# A helical minibinder against GDP-mannose pyrophosphatase

The starting design is a 65-residue minibinder that lays its first helix across a bacterial GDP-mannose pyrophosphatase. All structures are predicted, and every effect on binding is a computational judgment of the interface, not a measurement.

Target sequence: MNDEQYVYKGKLLNLKAVEVILPSGRKATREVVEHPGAVAIVPLTSPDRVVLVRQFRYGPNRTLLEIPAGTLEPGEDPLSCARRELAEETGFGPGKLQKVGEFYTSPGILNEIIHLFVATELKSICAPKNGDEDEKIEIVELNLDEALNMIKSGRIVDAKTIIGLLLVSRAT

Starting binder: MSERLEKARRKYIDIALAALDDLEEALRRLEELTPEERRLFIARAKKNGVPNYKEVVAAYERRKQ

The two are predicted to dock like this:
Amino acid sequence: MNDEQYVYKGKLLNLKAVEVILPSGRKATREVVEHPGAVAIVPLTSPDRVVLVRQFRYGPNRTLLEIPAGTLEPGEDPLSCARRELAEETGFGPGKLQKVGEFYTSPGILNEIIHLFVATELKSICAPKNGDEDEKIEIVELNLDEALNMIKSGRIVDAKTIIGLLLVSRAT
Amino acid sequence: MSERLEKARRKYIDIALAALDDLEEALRRLEELTPEERRLFIARAKKNGVPNYKEVVAAYERRKQ
């Protein structure tokens, strides 16, 4: 019998308390946040140039420099989501889109998994998302080496972005 | 209001993405638009230089006959 109670059900996230039996046989409560999953895309305009987005994030309550990303919609497969989110945020459609990995972001409390892609042969298909009423997104194209230096200097601190940039830098 | 604009942007993006690699899907989506939406798509696709949009439009015109 699965003993779980929803403490909060939100638009994106659900928080639940789950009773588990530990290896010792004791019962414990674990707090788990449910997330629908997400995609993240490393968009390369050339082997040494990457497109990032600058957007405000309410978690850290500040603007971060990140690879494009977005949440899966119900029934949406990650490849379709990655293609859509890239176009919506940057205005680029990919000529090629390759899945390069996946990872959990904070598995101690959250079941969010990110499906990571690399997009190449980019085609401009629309204007970038010009911020909806409540958000502003800025497109930043950088040399890959410059972006990697920004990781070292702490100017890039978003985990999926660090992972994506390091992965493509190794695929010389 | 912004929801209507977001829906229109989504429709455009779906067709523009299909035009990159799936002519039949692009045609199906284009056929589902109202005449006004279709004119707006063609104008935006031309302005943005969407690859293959001329091929999609030509195929649509042939089917319209």
């Amino acid at each position: 019998m699965n003993d779980e109670q929803y403490v909060y059900k939100g638009k994106l996230l659900n928080l639940k308390a789950v009773e588990v039996i530990l290896p010792s046989g004791r019962k414990a409560t674990r707090e788990v946040v449910e997330h629908p999953g997400a995609v993240a895309i490393v968009p390369l305009t050339s082997p040494d140039r990457v497109v990032l987005v600058r957007q405000f994030r309410y978690g850290p309550n500040r603007t971060l420099l990140e690879i494009p990303a977005g949440t899966l919609e119900p029934g949406e497969d990650p490849l379709s989501c990655a293609r859509r989110e890239l176009a919506e945020e940057t205005g680029f459609g990919p000529g090629k889109l390759q899945k390069v990995g996946e990872f959990y972001t904070s598995p101690g409390i959250l079941n969010e998994i990110i499906h990571l892609f690399v997009a190449t042969e980019l085609k401009s298909i629309c204007a970038p998302k010009n911020g909806d009423e409540d958000e502003k997104i800025e497109i930043v194209e950088l040399n890959l080496d410059e972006a990697l230096n920004m990781i070292k200097s702490g100017r890039i601190v978003d985990a999926k972005t660090i992972i994506g940039l390091l992965l493509v830098s190794r695929a010389t | 209001m912004s929801e209507r604009l977001e829906k229109a942007r989504r429709k455009y993006i779906d067709i523009a993405l299909a035009a990159l690699d799936d002519l039949e899907e692009a045609l199906r989506r284009l056929e589902e638009l109202t005449p006004e939406e279709r004119r707006l798509f063609i104008a935006r696709a031309k302005k943005n230089g969407v690859p293959n949009y001329k091929e999609v439009v030509a195929a649509y015109e042939r089917r319209k006959q």

On binder helix 1, R9 hydrogen-bonds to the backbone of target E88 and A127, and Y12 to that of I125. Binder R10 forms salt bridges with target E73 and E88, and binder D21 with target R83. Binder I13, A16, L17 and L20 cover a patch including target A87, G93, K123, I125 and C126. From helix 3 and the following loop, binder N48 and V50 meet target I125, while binder P51 meets target K123.

Each mutant is made from, and compared with, the template, meaning the best design so far. All substitutions are in the binder.

## Around target I125

The first mutant carries L17→F, D21→A and V50→F, and is predicted to bind far more loosely than the template. It has no reliable pose. Two aromatic rings may crowd target I125, and alanine cannot keep the salt bridge to target R83, but these effects cannot be separated.

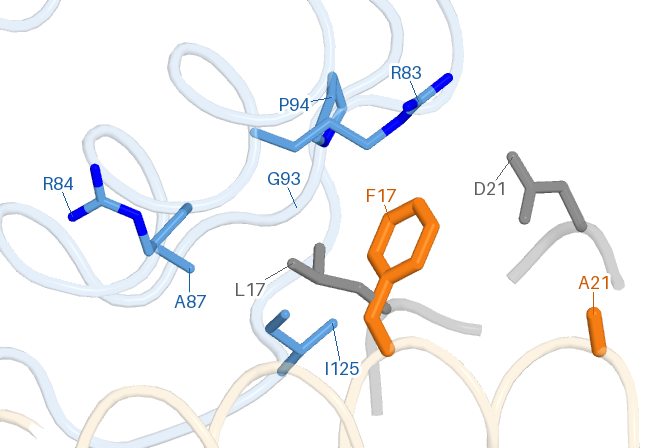
L17→F and D21→A near target R83, A87 and I125, with old side chains gray, new ones orange and target residues blue. Dashes in these pictures mark polar contacts in a single prediction; some don't hold up in repeat predictions, and the text doesn't count them.

For R44→T with N48→H, the affinity prediction is flat. Position 44 has no lasting target contact either way. Histidine 48 keeps target I125 and adds C126, and binder R9 picks up target K129, without evident benefit.

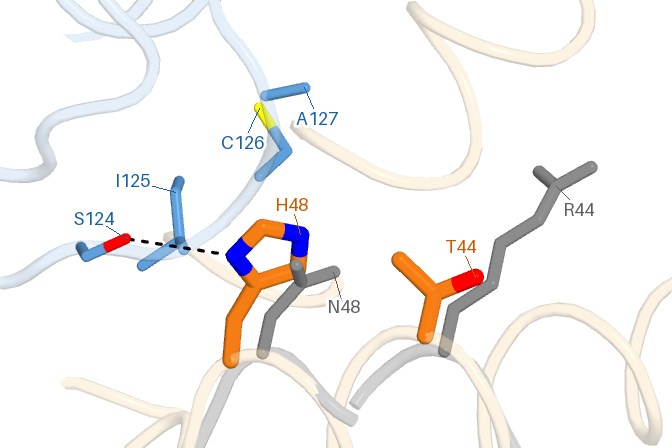
N48→H and R44→T, shown with target S124 to A127.

With L30→F and V50→A in place, the target is predicted to be engaged better, and this mutant becomes the template. Position 30 stays off the interface, while alanine 50 still touches target I125. Binder N48 gains a hydrogen bond to the backbone of target A127, and binder R9 reaches target K129. The smaller side chain may let the binder settle closer, though F30 could contribute through the fold.

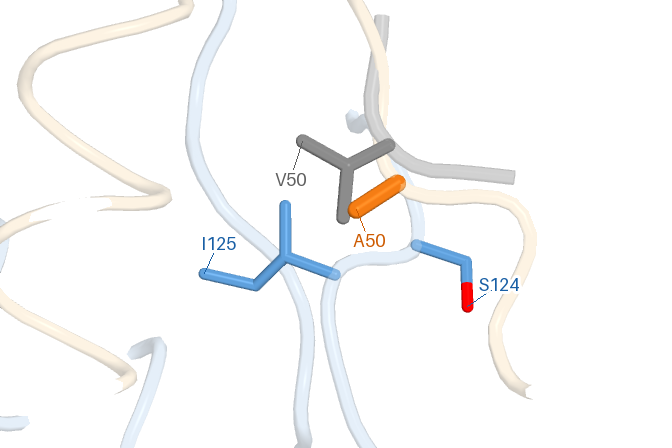
V50→A beside target S124 and I125.

## The hydrophobic face of helix 1 and its neighbors

The computed effect of I13→L, L17→F and L20→F is strongly negative. No dependable pose emerges. The original residues cover target A87, C126, I125 and G93, and L17 also makes a backbone hydrogen bond to target R83. The replacements are all hydrophobic, so shape is the likelier problem.

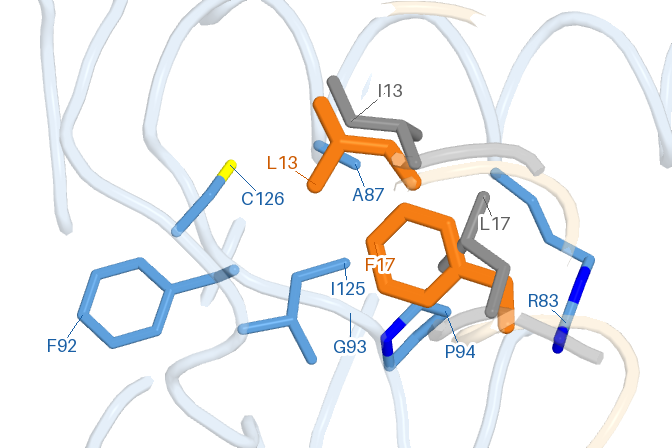
L17→F and I13→L, laid onto the template's pose near target A87, I125 and C126.

The mutant with L17→M and L20→I is a large predicted regression. Again the binder cannot be placed with confidence, despite little change in size. Methionine is more flexible than leucine, and isoleucine branches next to the backbone. Either could upset the fit, at target A87 and I125 or at G93 and K123 respectively.

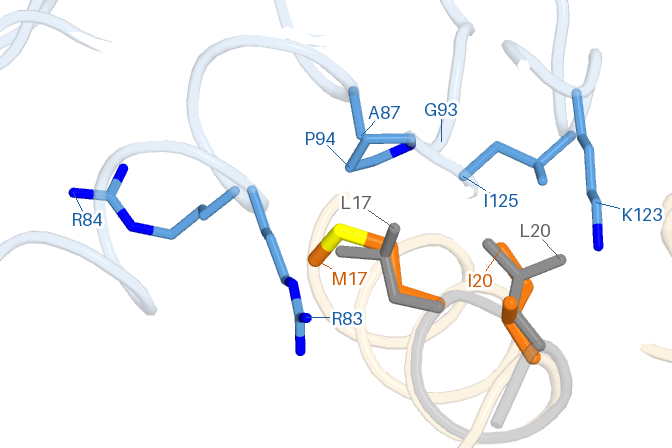
L17→M and L20→I near target R83, A87, G93 and K123.

Per the model, A18→S with P51→V probably lowers affinity sharply. Position 18 only grazed target R83 and now has no regular contact. Valine loses the proline's contact with target K123, and binder L20 loses it too, although binder R9 adds packing against target E88. Proline's rigid ring may help hold this edge in place.

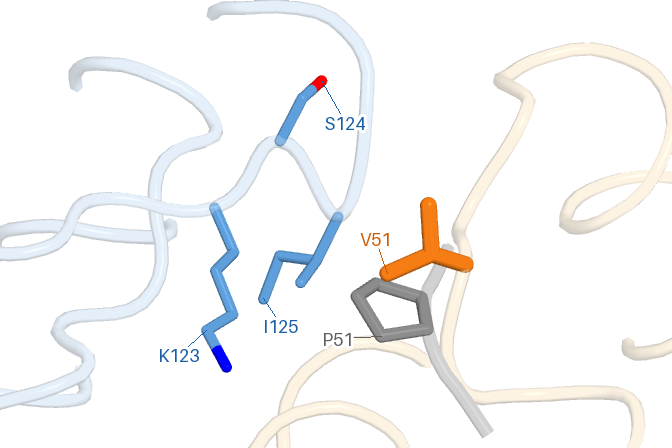
P51→V beside target K123, S124 and I125.

Combining L20→M, L27→A and N48→H gives a tighter predicted binder, which becomes the template. Methionine keeps target G93 and K123, and position 27 remains off the interface. Histidine rests against target I125, C126 and A127, giving up the asparagine's hydrogen bond. The gain comes despite losing the salt bridge from binder D21 to target R83. N48→H made no difference alongside R44→T, so it cannot simply take the credit.

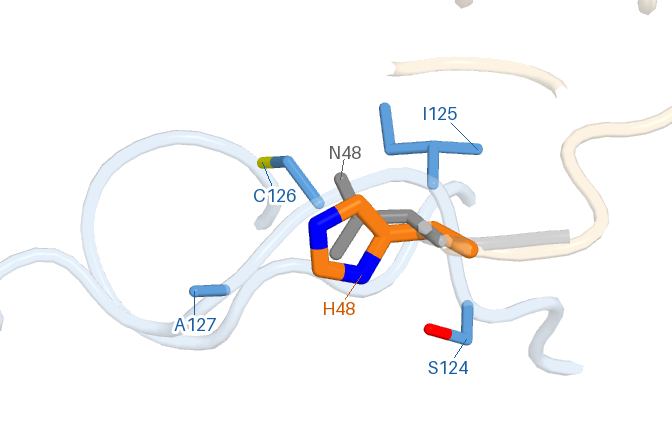
N48→H against target I125, C126 and A127.

## Charged contacts and the outer surface

For R10→S with P51→Y, predicted affinity is far down. Serine only brushes target E88, forfeiting the salt bridges to E73 and E88. Tyrosine still meets target K123, while binder H48 trades its contact with target A127 for a hydrogen bond to S124. The D21 salt bridge returns without rescuing the mutant. Losing the arginine is a plausible cause, though the proline is gone too.

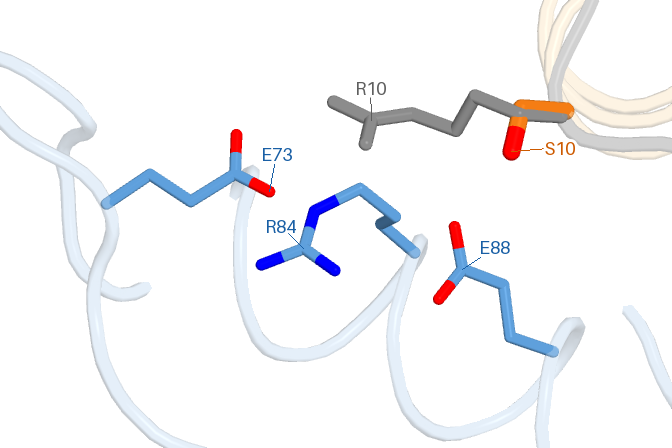
R10→S near target E73, R84 and E88.

With K7→E, D14→E and I15→A, modelled engagement of the target is worse. None of these positions holds a target contact before or after, and the D21 salt bridge reappears, so contacts do not explain the loss. Added negative charge near the acidic target residues is one possibility.

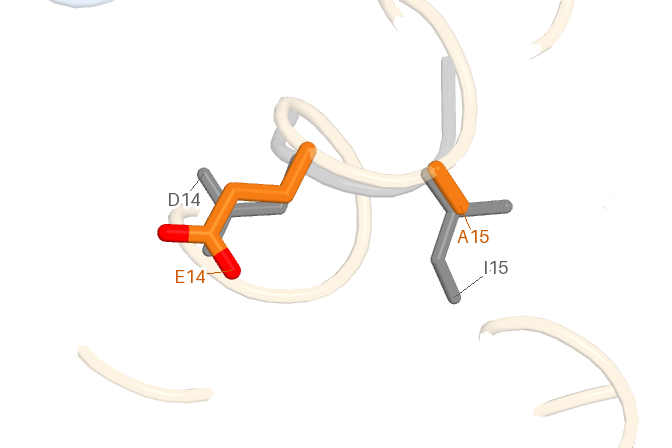
D14→E and I15→A, with no target residue close enough to draw.

The predicted effect of L5→E and L40→F is neutral, and the template stays. Both positions lie outside the interface, and the only new contact is binder R9 packing against target E88.

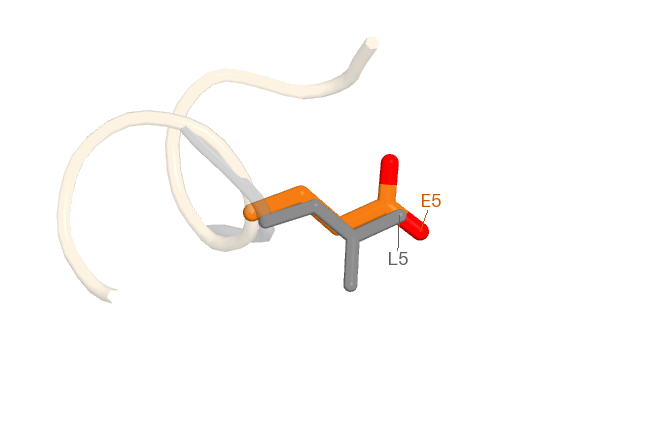
L5→E, with no target residue within drawing range.

## Along the target's I125–K129 loop and beyond

R9→F with Y12→M registers as a steep computed regression. Phenylalanine still touches target K129 but has no side-chain donor for the backbone of E88 and A127. Methionine loses the tyrosine's hydrogen bond to target I125 and its packing on I125 and C126. Binder H48 also lets go of those two residues, and binder P51 of target K123, suggesting that this whole side loosens.

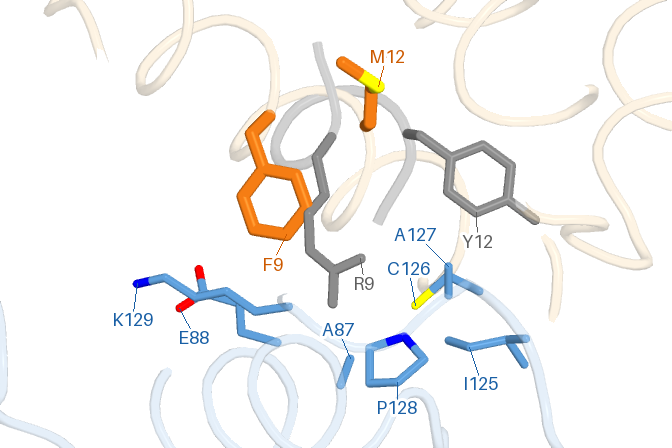
R9→F and Y12→M near target E88 and the loop from I125 to K129.

The model suggests that I15→A, E61→R and K64→Q greatly weaken binding. No credible pose remains, yet none of the original residues had a persistent target contact. I15→A has now appeared in two weaker mutants, so I15 may support the binder's own structure, but it is not tested alone.

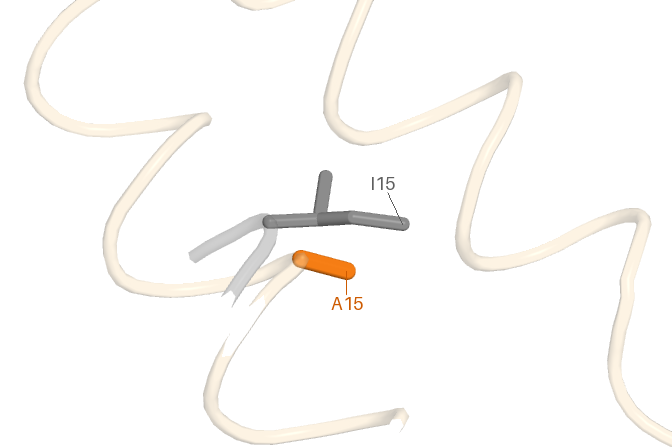
I15→A, with no target residue near enough to show.

The mutant bearing Y12→T, A16→T and P51→H is expected to be a much looser binder. Threonine 12 loses the tyrosine's contacts, probably for lack of reach. Threonine 16 still touches target I125, but binder H48 no longer does. Histidine 51 keeps target K123 and adds a backbone-to-backbone hydrogen bond with S124, which evidently does not make up the difference.

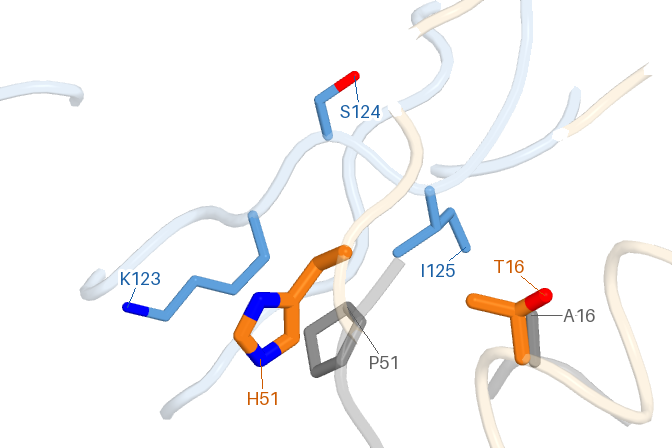
P51→H and A16→T beside target K123, S124 and I125.

For M1→H with G49→H, computed affinity is essentially unchanged, and the template is kept. Position 1 gives up its contact with target D132, apparently at little cost. Position 49 only skims target S124 with either residue.

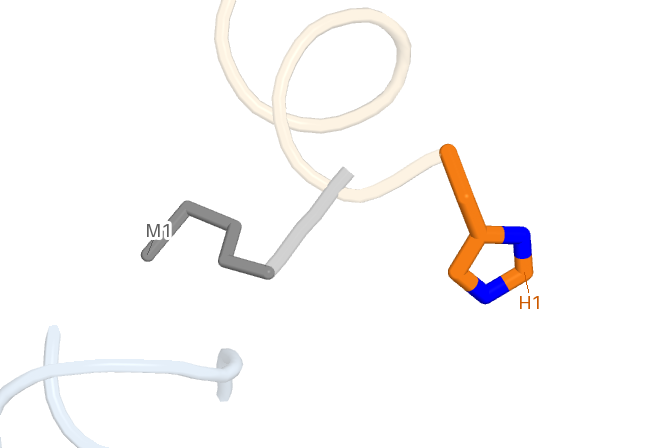
M1→H, with the old binder laid onto the new pose and no target residue close enough to draw.

With Y12→T, L17→V and A50→L, predicted engagement is far worse. The pose is too uncertain to read. All three original residues touch target I125, and shortening two while enlarging the third plausibly spoils the pocket they form around it.

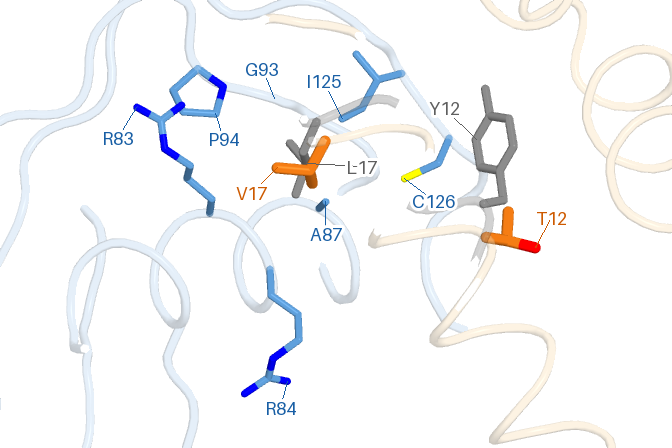
L17→V and Y12→T near target A87, I125 and C126.

The modelled effect of M1→K, Y12→M and M20→I is heavily negative. Isoleucine keeps target G93 and K123, and position 1 leaves target D132, a loss tolerated earlier. Binder E6 now lies near the like-charged target E88. As in the earlier Y12→M mutant, position 12 detaches, binder H48 loses target I125 and C126, and binder P51 loses target K123. The repetition points to the missing tyrosine, without isolating it.

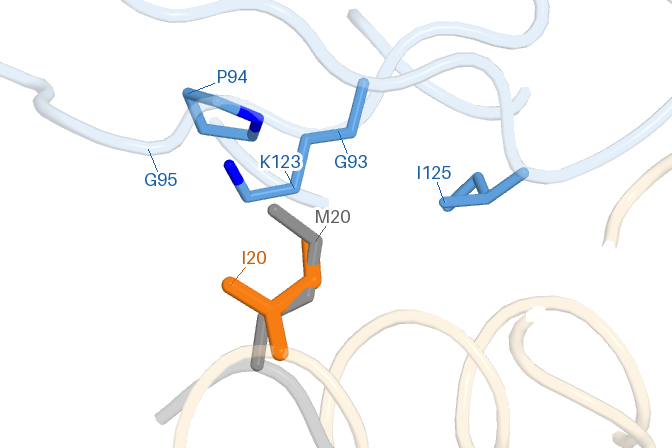
M20→I near target G93, K123 and I125.

## The whole interface

The best design carries L30→F and V50→A, followed by L20→M, L27→A and N48→H. It is predicted to bind far better than the starting design, with a confidently modelled interface.

Final binder: MSERLEKARRKYIDIALAAMDDLEEAARRFEELTPEERRLFIARAKKHGAPNYKEVVAAYERRKQ

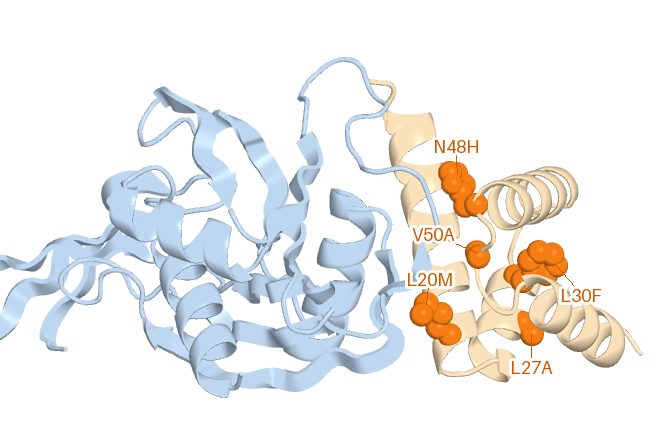
The final complex, with the target pale blue, the binder pale orange and side chains that differ from the start as orange spheres.

The predictions favor a close hydrophobic fit around target I125, C126 and A87, made by binder Y12, I13, A16, L17, H48 and a small residue at 50. Tyrosine suits position 12 because it offers both a ring and a hydrogen bond to the target backbone. Arginines are favored at 9, for backbone hydrogen bonds, and at 10, for target E73 and E88. Methionine or leucine at 20 and proline at 51 cover the edge at target G93 and K123. The D21 salt bridge appears dispensable.

The predictions argue against replacing Y12, L17 or P51, placing bulk at 50, or putting isoleucine or phenylalanine at 20. They also urge caution at I15, although it makes no steady target contact. Every mutant combines substitutions, so these preferences remain inferences.